Side-chain replacements in an antibody Fv against a Brucella regulator

The target is a winged helix-turn-helix transcriptional regulator from Brucella.

Target sequence: MTIHHNYSELNENALSTARFLVGFANPTRLRILSRLLDGECSVGDMAEWLNISQSALSQHLAKLRELQLVATRRHRQTIFYSAASPHIELLLSTLNGLRLPKADIQDINIGAYPRHA

Starting Fv, with the heavy chain (HC) and light chain (LC) each numbered sequentially: VH: DVQLQESGPSLVKPSQTLSLTCSVTGDSITRGYWSWIRKFPGNRLEYMGYVRSNGRTYYNPSLKSRISITRDTSKNQYYLDLNSVTTEDTATYYCANLRRNYWGQGTLVTVSA VL: DIVLTQSPATLSVTPGNSVSLSCRASQSIELFLHWYQQKSHESPRLLIKYVFQSESGIPSRFRGRGRGTRFRLSINSVETEDFGMYFCQQRDLKTATFGGGTKLEIK

All structures and binding outcomes here are computational predictions, and none has been measured.

The first variant is LC E30T/F32Q, in CDR-L1. E30 hydrogen-bonds to target H87, and F32 packs against target P86, H87 and L90. The variant ranks far worse than the starting design, which remains the incumbent. The model cannot place it confidently, so any explanation is tentative, but a shorter residue may miss H87 and a polar amide may cover proline and leucine poorly.

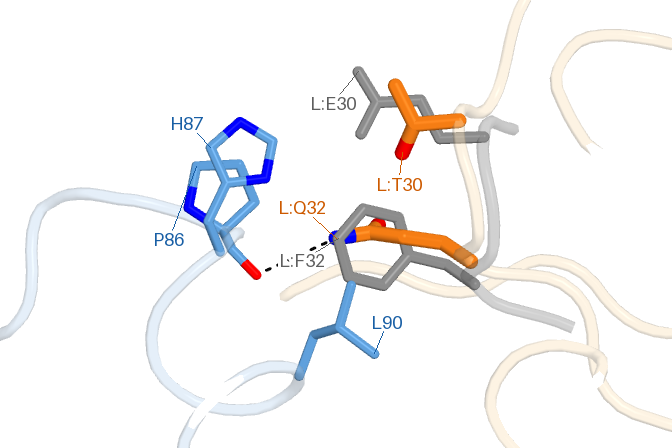
LC E30T/F32Q near target P86, H87 and L90, with old side chains gray, new ones orange and target residues blue. The close-ups each come from a single predicted structure, whose polar contacts are dashed; a bond that most other predictions lack is treated as absent in the text.

HC N54G/LC E30G replaces two hydrogen-bonding residues: N54 in CDR-H2 reaches target E40, and E30 reaches target H87. Binding is predicted to be worse. Neither glycine holds a contact, and the lost bonds, perhaps with added loop flexibility, could explain the decline.

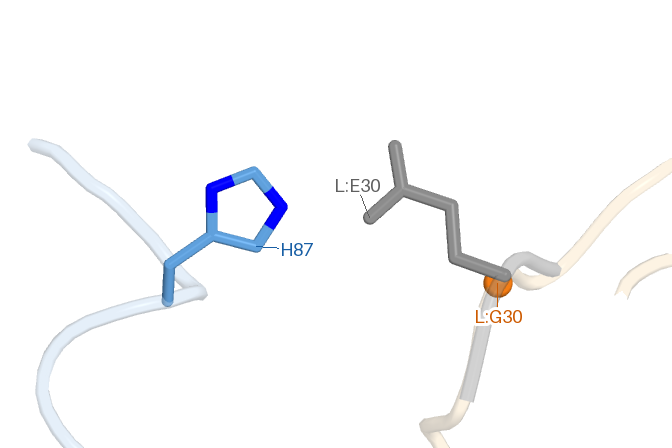
LC E30G near target H87.

In HC Y33A/S53N, the CDR-H1 tyrosine only grazes target L37, D38 and G39, while the CDR-H2 serine has no lasting contact. This variant ranks better and becomes the incumbent. A33 makes no contact, but N53 packs against target G39 and hydrogen-bonds to the E40 backbone, and HC N54 now packs against E40 too. The longer amide plausibly suits this target loop, although the replacements are not tested separately.

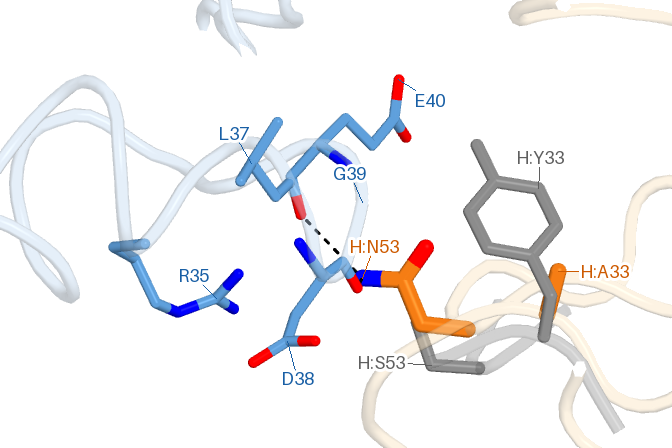
HC Y33A/S53N beside target R35 and L37 through E40.

HC N54R/LC E55V alters the asparagine resting on target E40 and a CDR-L2 glutamate with no steady contact. The pair is predicted to diminish binding and is dropped. R54 forms a salt bridge with E40 but also approaches target R73, where repulsion may offset the gain. V55 makes no contact, though an indirect effect remains possible.

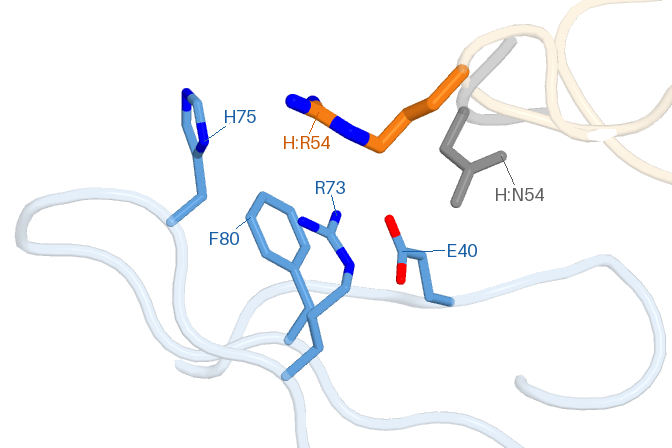
HC N54R among target E40, R73, H75 and F80.

LC F32D/R91K replaces the ring covering target P86, H87 and L90, along with a CDR-L3 arginine that barely reaches target E89 in the incumbent. By the model, this variant is far less likely to bind. K91 forms a salt bridge with E89, but D32 holds no contact, and HC R99, LC Q53 and LC L93 each lose an interaction. A small charged group is probably a poor cover for this largely nonpolar patch.

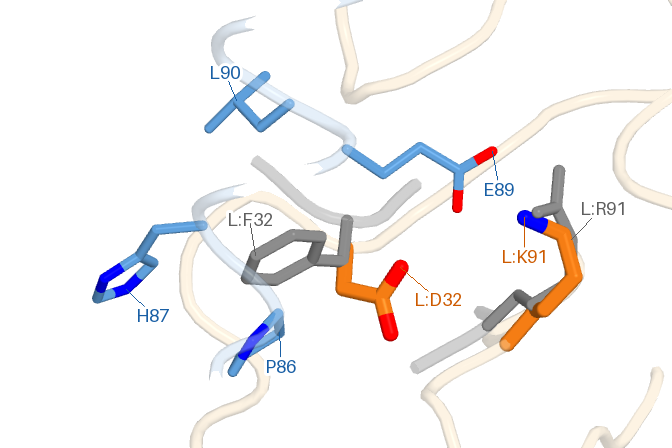
LC F32D/R91K near target P86, H87, E89 and L90.

HC R52D/LC F52N changes a residue in CDR-H2 and one in CDR-L2, neither in steady contact with the target. The variant is predicted to bind better and takes over as incumbent. The new residues make no contact either, but HC R56 gains a salt bridge with target E40, while HC R31 loses its packing on target D38. Changing the charge at HC 52 may reposition R56, though the contacts do not settle the cause.

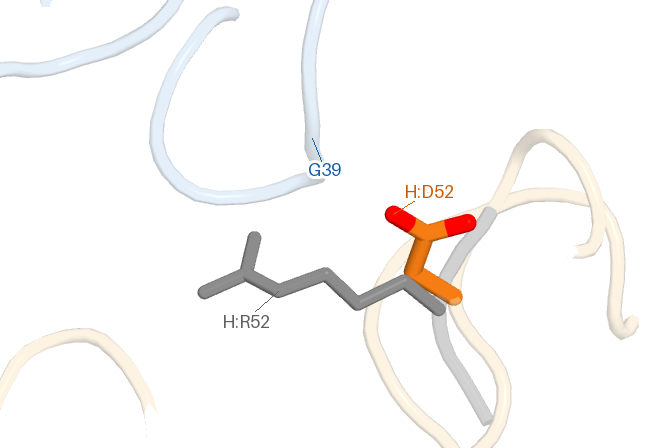
HC R52D near target G39.

LC F32Y/Y50L changes two aromatic residues. F32 lies on target P86, H87 and L90, while Y50 in CDR-L2 hydrogen-bonds to target E89 and packs against E89, L90 and S93. The result ranks far worse. Y32 hydrogen-bonds to the backbone of P86 and H87, but L50 retains only the L90 contact. Among other losses, the salt bridge from LC framework R67 to target E9 disappears. Leucine probably lacks the breadth and the hydroxyl needed along this helix, although Y32 may share the blame.

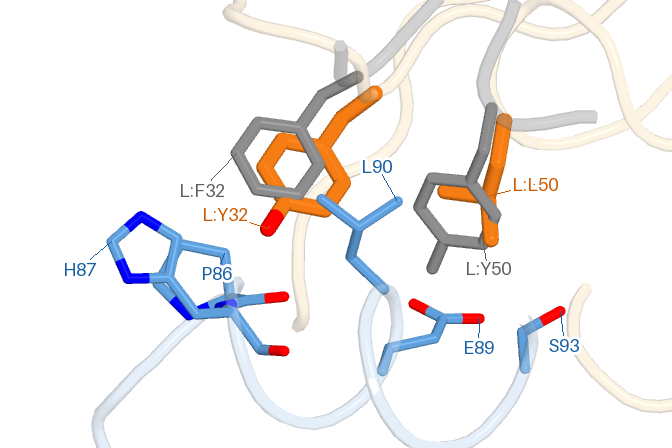
LC F32Y/Y50L against target P86, H87, E89, L90 and S93.

LC L31Y/F32Y places tyrosines at adjacent CDR-L1 positions whose present residues both touch target L90. Predicted binding is much worse. Both tyrosines still pack there, and Y32 hydrogen-bonds to target H87, but LC E30 loses its own bond to that histidine. Extra bulk and polarity may disturb the fit, so that new hydrogen bonds bring no net benefit.

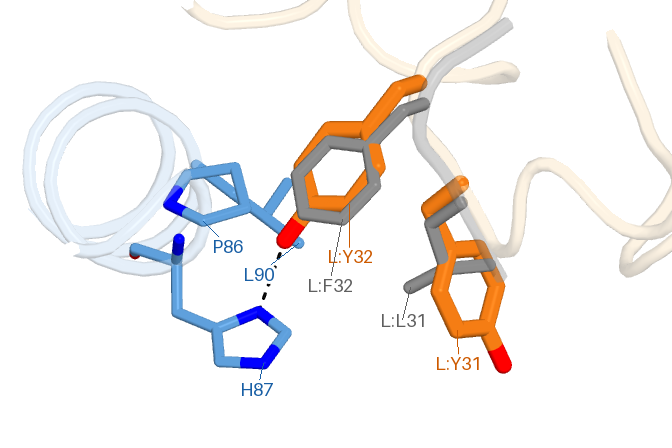
LC L31Y/F32Y beside target P86, H87 and L90.

LC L31F/K49T changes the leucine on target L90 and a framework lysine that brushes target S93. This variant also ranks far below the incumbent. T49 still only brushes S93, while F31 has no steady contact. HC R99 gains a salt bridge with target E89, but LC L93 leaves target A84 and S85. Together with the L31Y variant, this suggests that leucine fits here better than a ring, though neither replacement occurs alone.

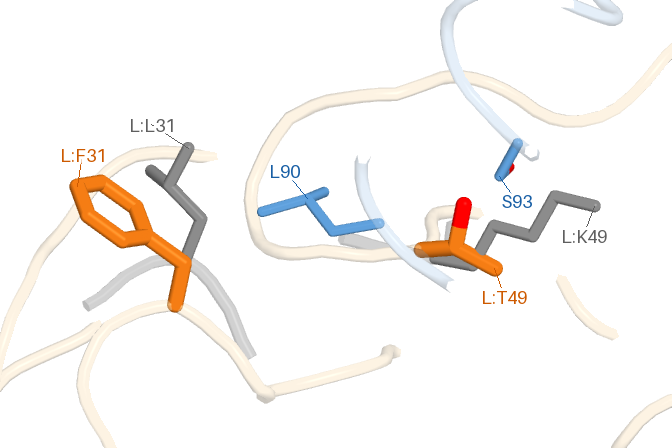
LC L31F/K49T near target L90 and S93.

HC N53S/LC N52S replaces the asparagine that contacts target G39 and the E40 backbone, plus one with no steady contact. The model makes binding less likely. HC S53 only skims target D38 through E40, and LC S52 touches nothing consistently. Serine appears too short to hold the backbone, supporting a role for HC N53 in the earlier gain.

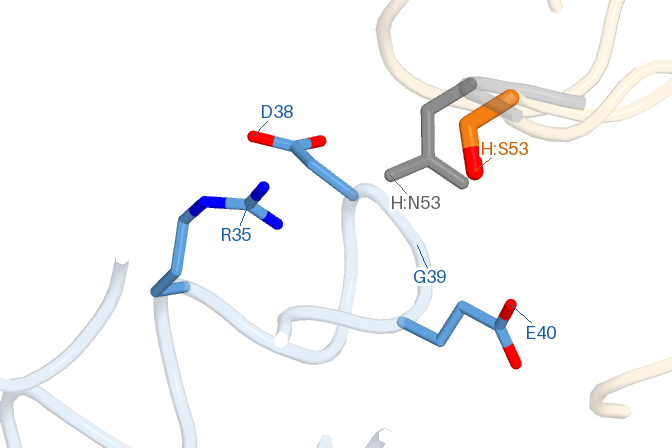
HC N53S beside target R35, D38, G39 and E40.

HC A33Y/N53D restores tyrosine in place of a noncontacting alanine and puts an acid in place of the amide bonded to the target E40 backbone. It ranks worse and is set aside. Y33 packs against target G39, but D53 hardly touches the target, and contacts shift elsewhere in both chains. Aspartate cannot donate the amide's hydrogen bond, and target D38 and E40 may repel it.

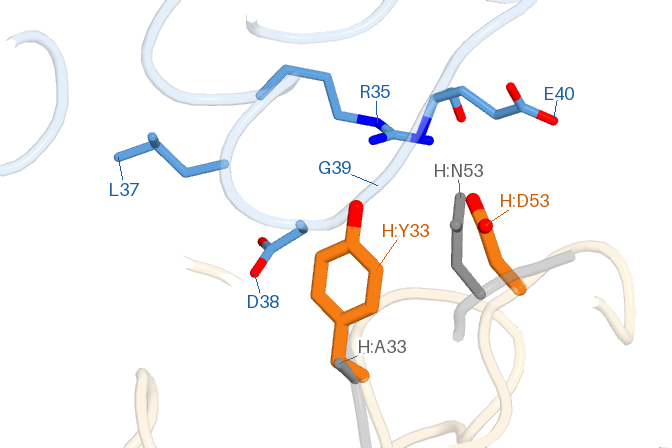
HC A33Y/N53D near target R35 and L37 through E40.

HC R99K/R100Y changes two CDR-H3 arginines that form salt bridges with target D38. R99 also packs against target L37 and E89 and hydrogen-bonds to the L37 backbone. These replacements are predicted to diminish binding. K99 keeps the salt bridge and packing but loses the backbone bond, while Y100 trades its salt bridge for a hydrogen bond and packing. Arginine's charge and multiple donors seem better matched to this acidic helix end.

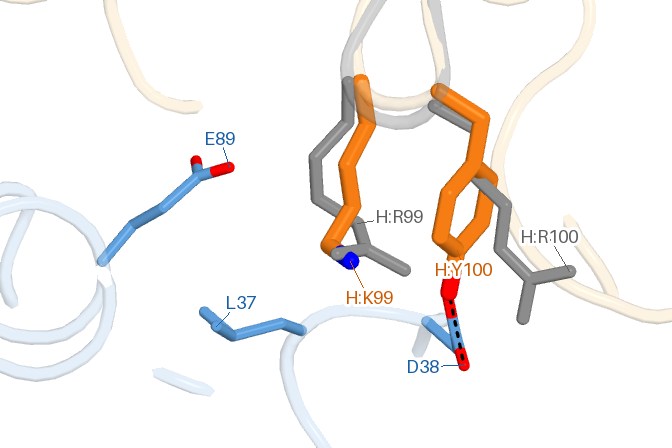
HC R99K/R100Y near target L37, D38 and E89.

In HC R56D/LC L93W, the CDR-H2 arginine pairs with target E40 and lies against target R73, while the CDR-L3 leucine packs on target A84, S85 and P86. The variant is predicted to bind worse. W93 extends the packing to target A83, but D56 makes no steady contact. Losing the E40 salt bridge may outweigh any relief of repulsion from R73, and the tryptophan's own effect is unresolved.

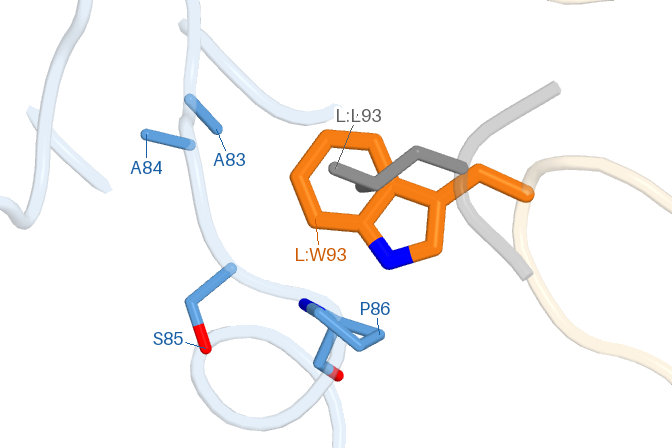
LC L93W against target A83 through P86.

HC N53L/R99W replaces two residues that hydrogen-bond to the target backbone, at E40 and L37 respectively, with R99 also pairing with D38. It ranks far worse, and no reliable binding position emerges. The contacts therefore offer no explanation, but leucine has no side-chain donor and tryptophan no positive charge, which plausibly leaves this polar site unsatisfied.

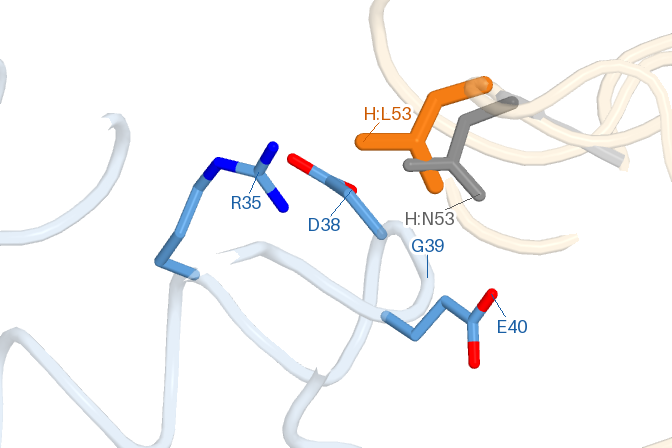
HC N53L near target R35, D38, G39 and E40.

HC R31L/A33Y changes two CDR-H1 residues, an arginine that now barely touches target D38 and an alanine without steady contact. The pair is predicted to boost binding and becomes the incumbent. L31 packs against target R35 and D38, and Y33 against G39. LC R91 regains its salt bridge with target E89, and LC L93 moves from target A84 through P86 onto L37 and E89. Leucine probably offers packing without placing a positive charge beside R35. Y33 accompanies a gain here, with HC N53 intact, which points to N53D as the likelier problem in their earlier pairing.

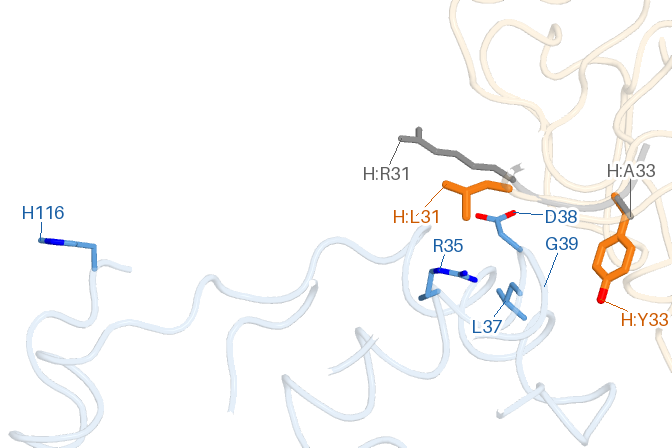
HC R31L/A33Y near target R35, L37, D38, G39 and H116.

This incumbent is the best design overall and ranks far better than the start, with a confidently predicted interface. It carries HC R31L/R52D/S53N and LC F52N, with HC 33 back to tyrosine.

Final sequences: VH: DVQLQESGPSLVKPSQTLSLTCSVTGDSITLGYWSWIRKFPGNRLEYMGYVDNNGRTYYNPSLKSRISITRDTSKNQYYLDLNSVTTEDTATYYCANLRRNYWGQGTLVTVSA VL: DIVLTQSPATLSVTPGNSVSLSCRASQSIELFLHWYQQKSHESPRLLIKYVNQSESGIPSRFRGRGRGTRFRLSINSVETEDFGMYFCQQRDLKTATFGGGTKLEIK

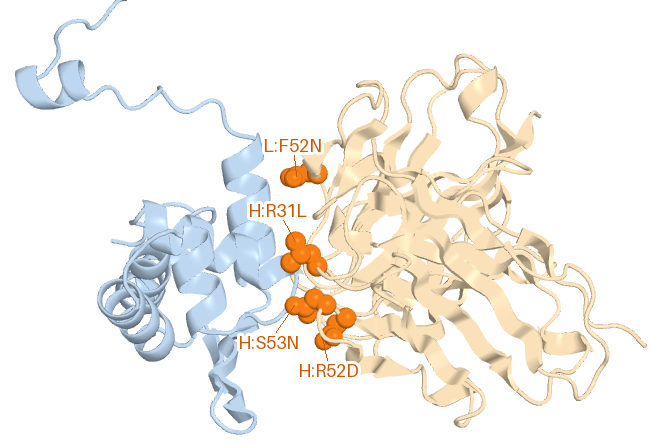
The final complex, with the target pale blue, the binder pale orange and side chains that differ from the start shown as orange spheres.

The predictions favor a binder that covers two neighboring target surfaces, though paired replacements leave individual contributions uncertain. Around target L37 through E40, they favor hydrogen-bond donors and well-placed positive charge: arginines at HC 99 and 100 for D38, asparagines at HC 53 and 54 for the loop, and arginine at HC 56 for E40. Leucine at HC 31 and tyrosine at HC 33 supply packing, while the HC G32 backbone bonds to that of D38.

Along target P86 through T94, the predictions favor keeping the original light-chain fit: leucine at LC 31 and phenylalanine at LC 32 against L90, tyrosine at LC 50 along the helix, and glutamate at LC 30 for H87. LC Q53 bonds to S93 and T94, while LC R91 and R67 pair with E89 and E9.

They disfavor polar substitutes for LC F32, rings at LC 31, loss of the amide at HC 53, and added positive charge near target R73. A new salt bridge or hydrogen bond is not enough if it comes at the expense of the surrounding fit.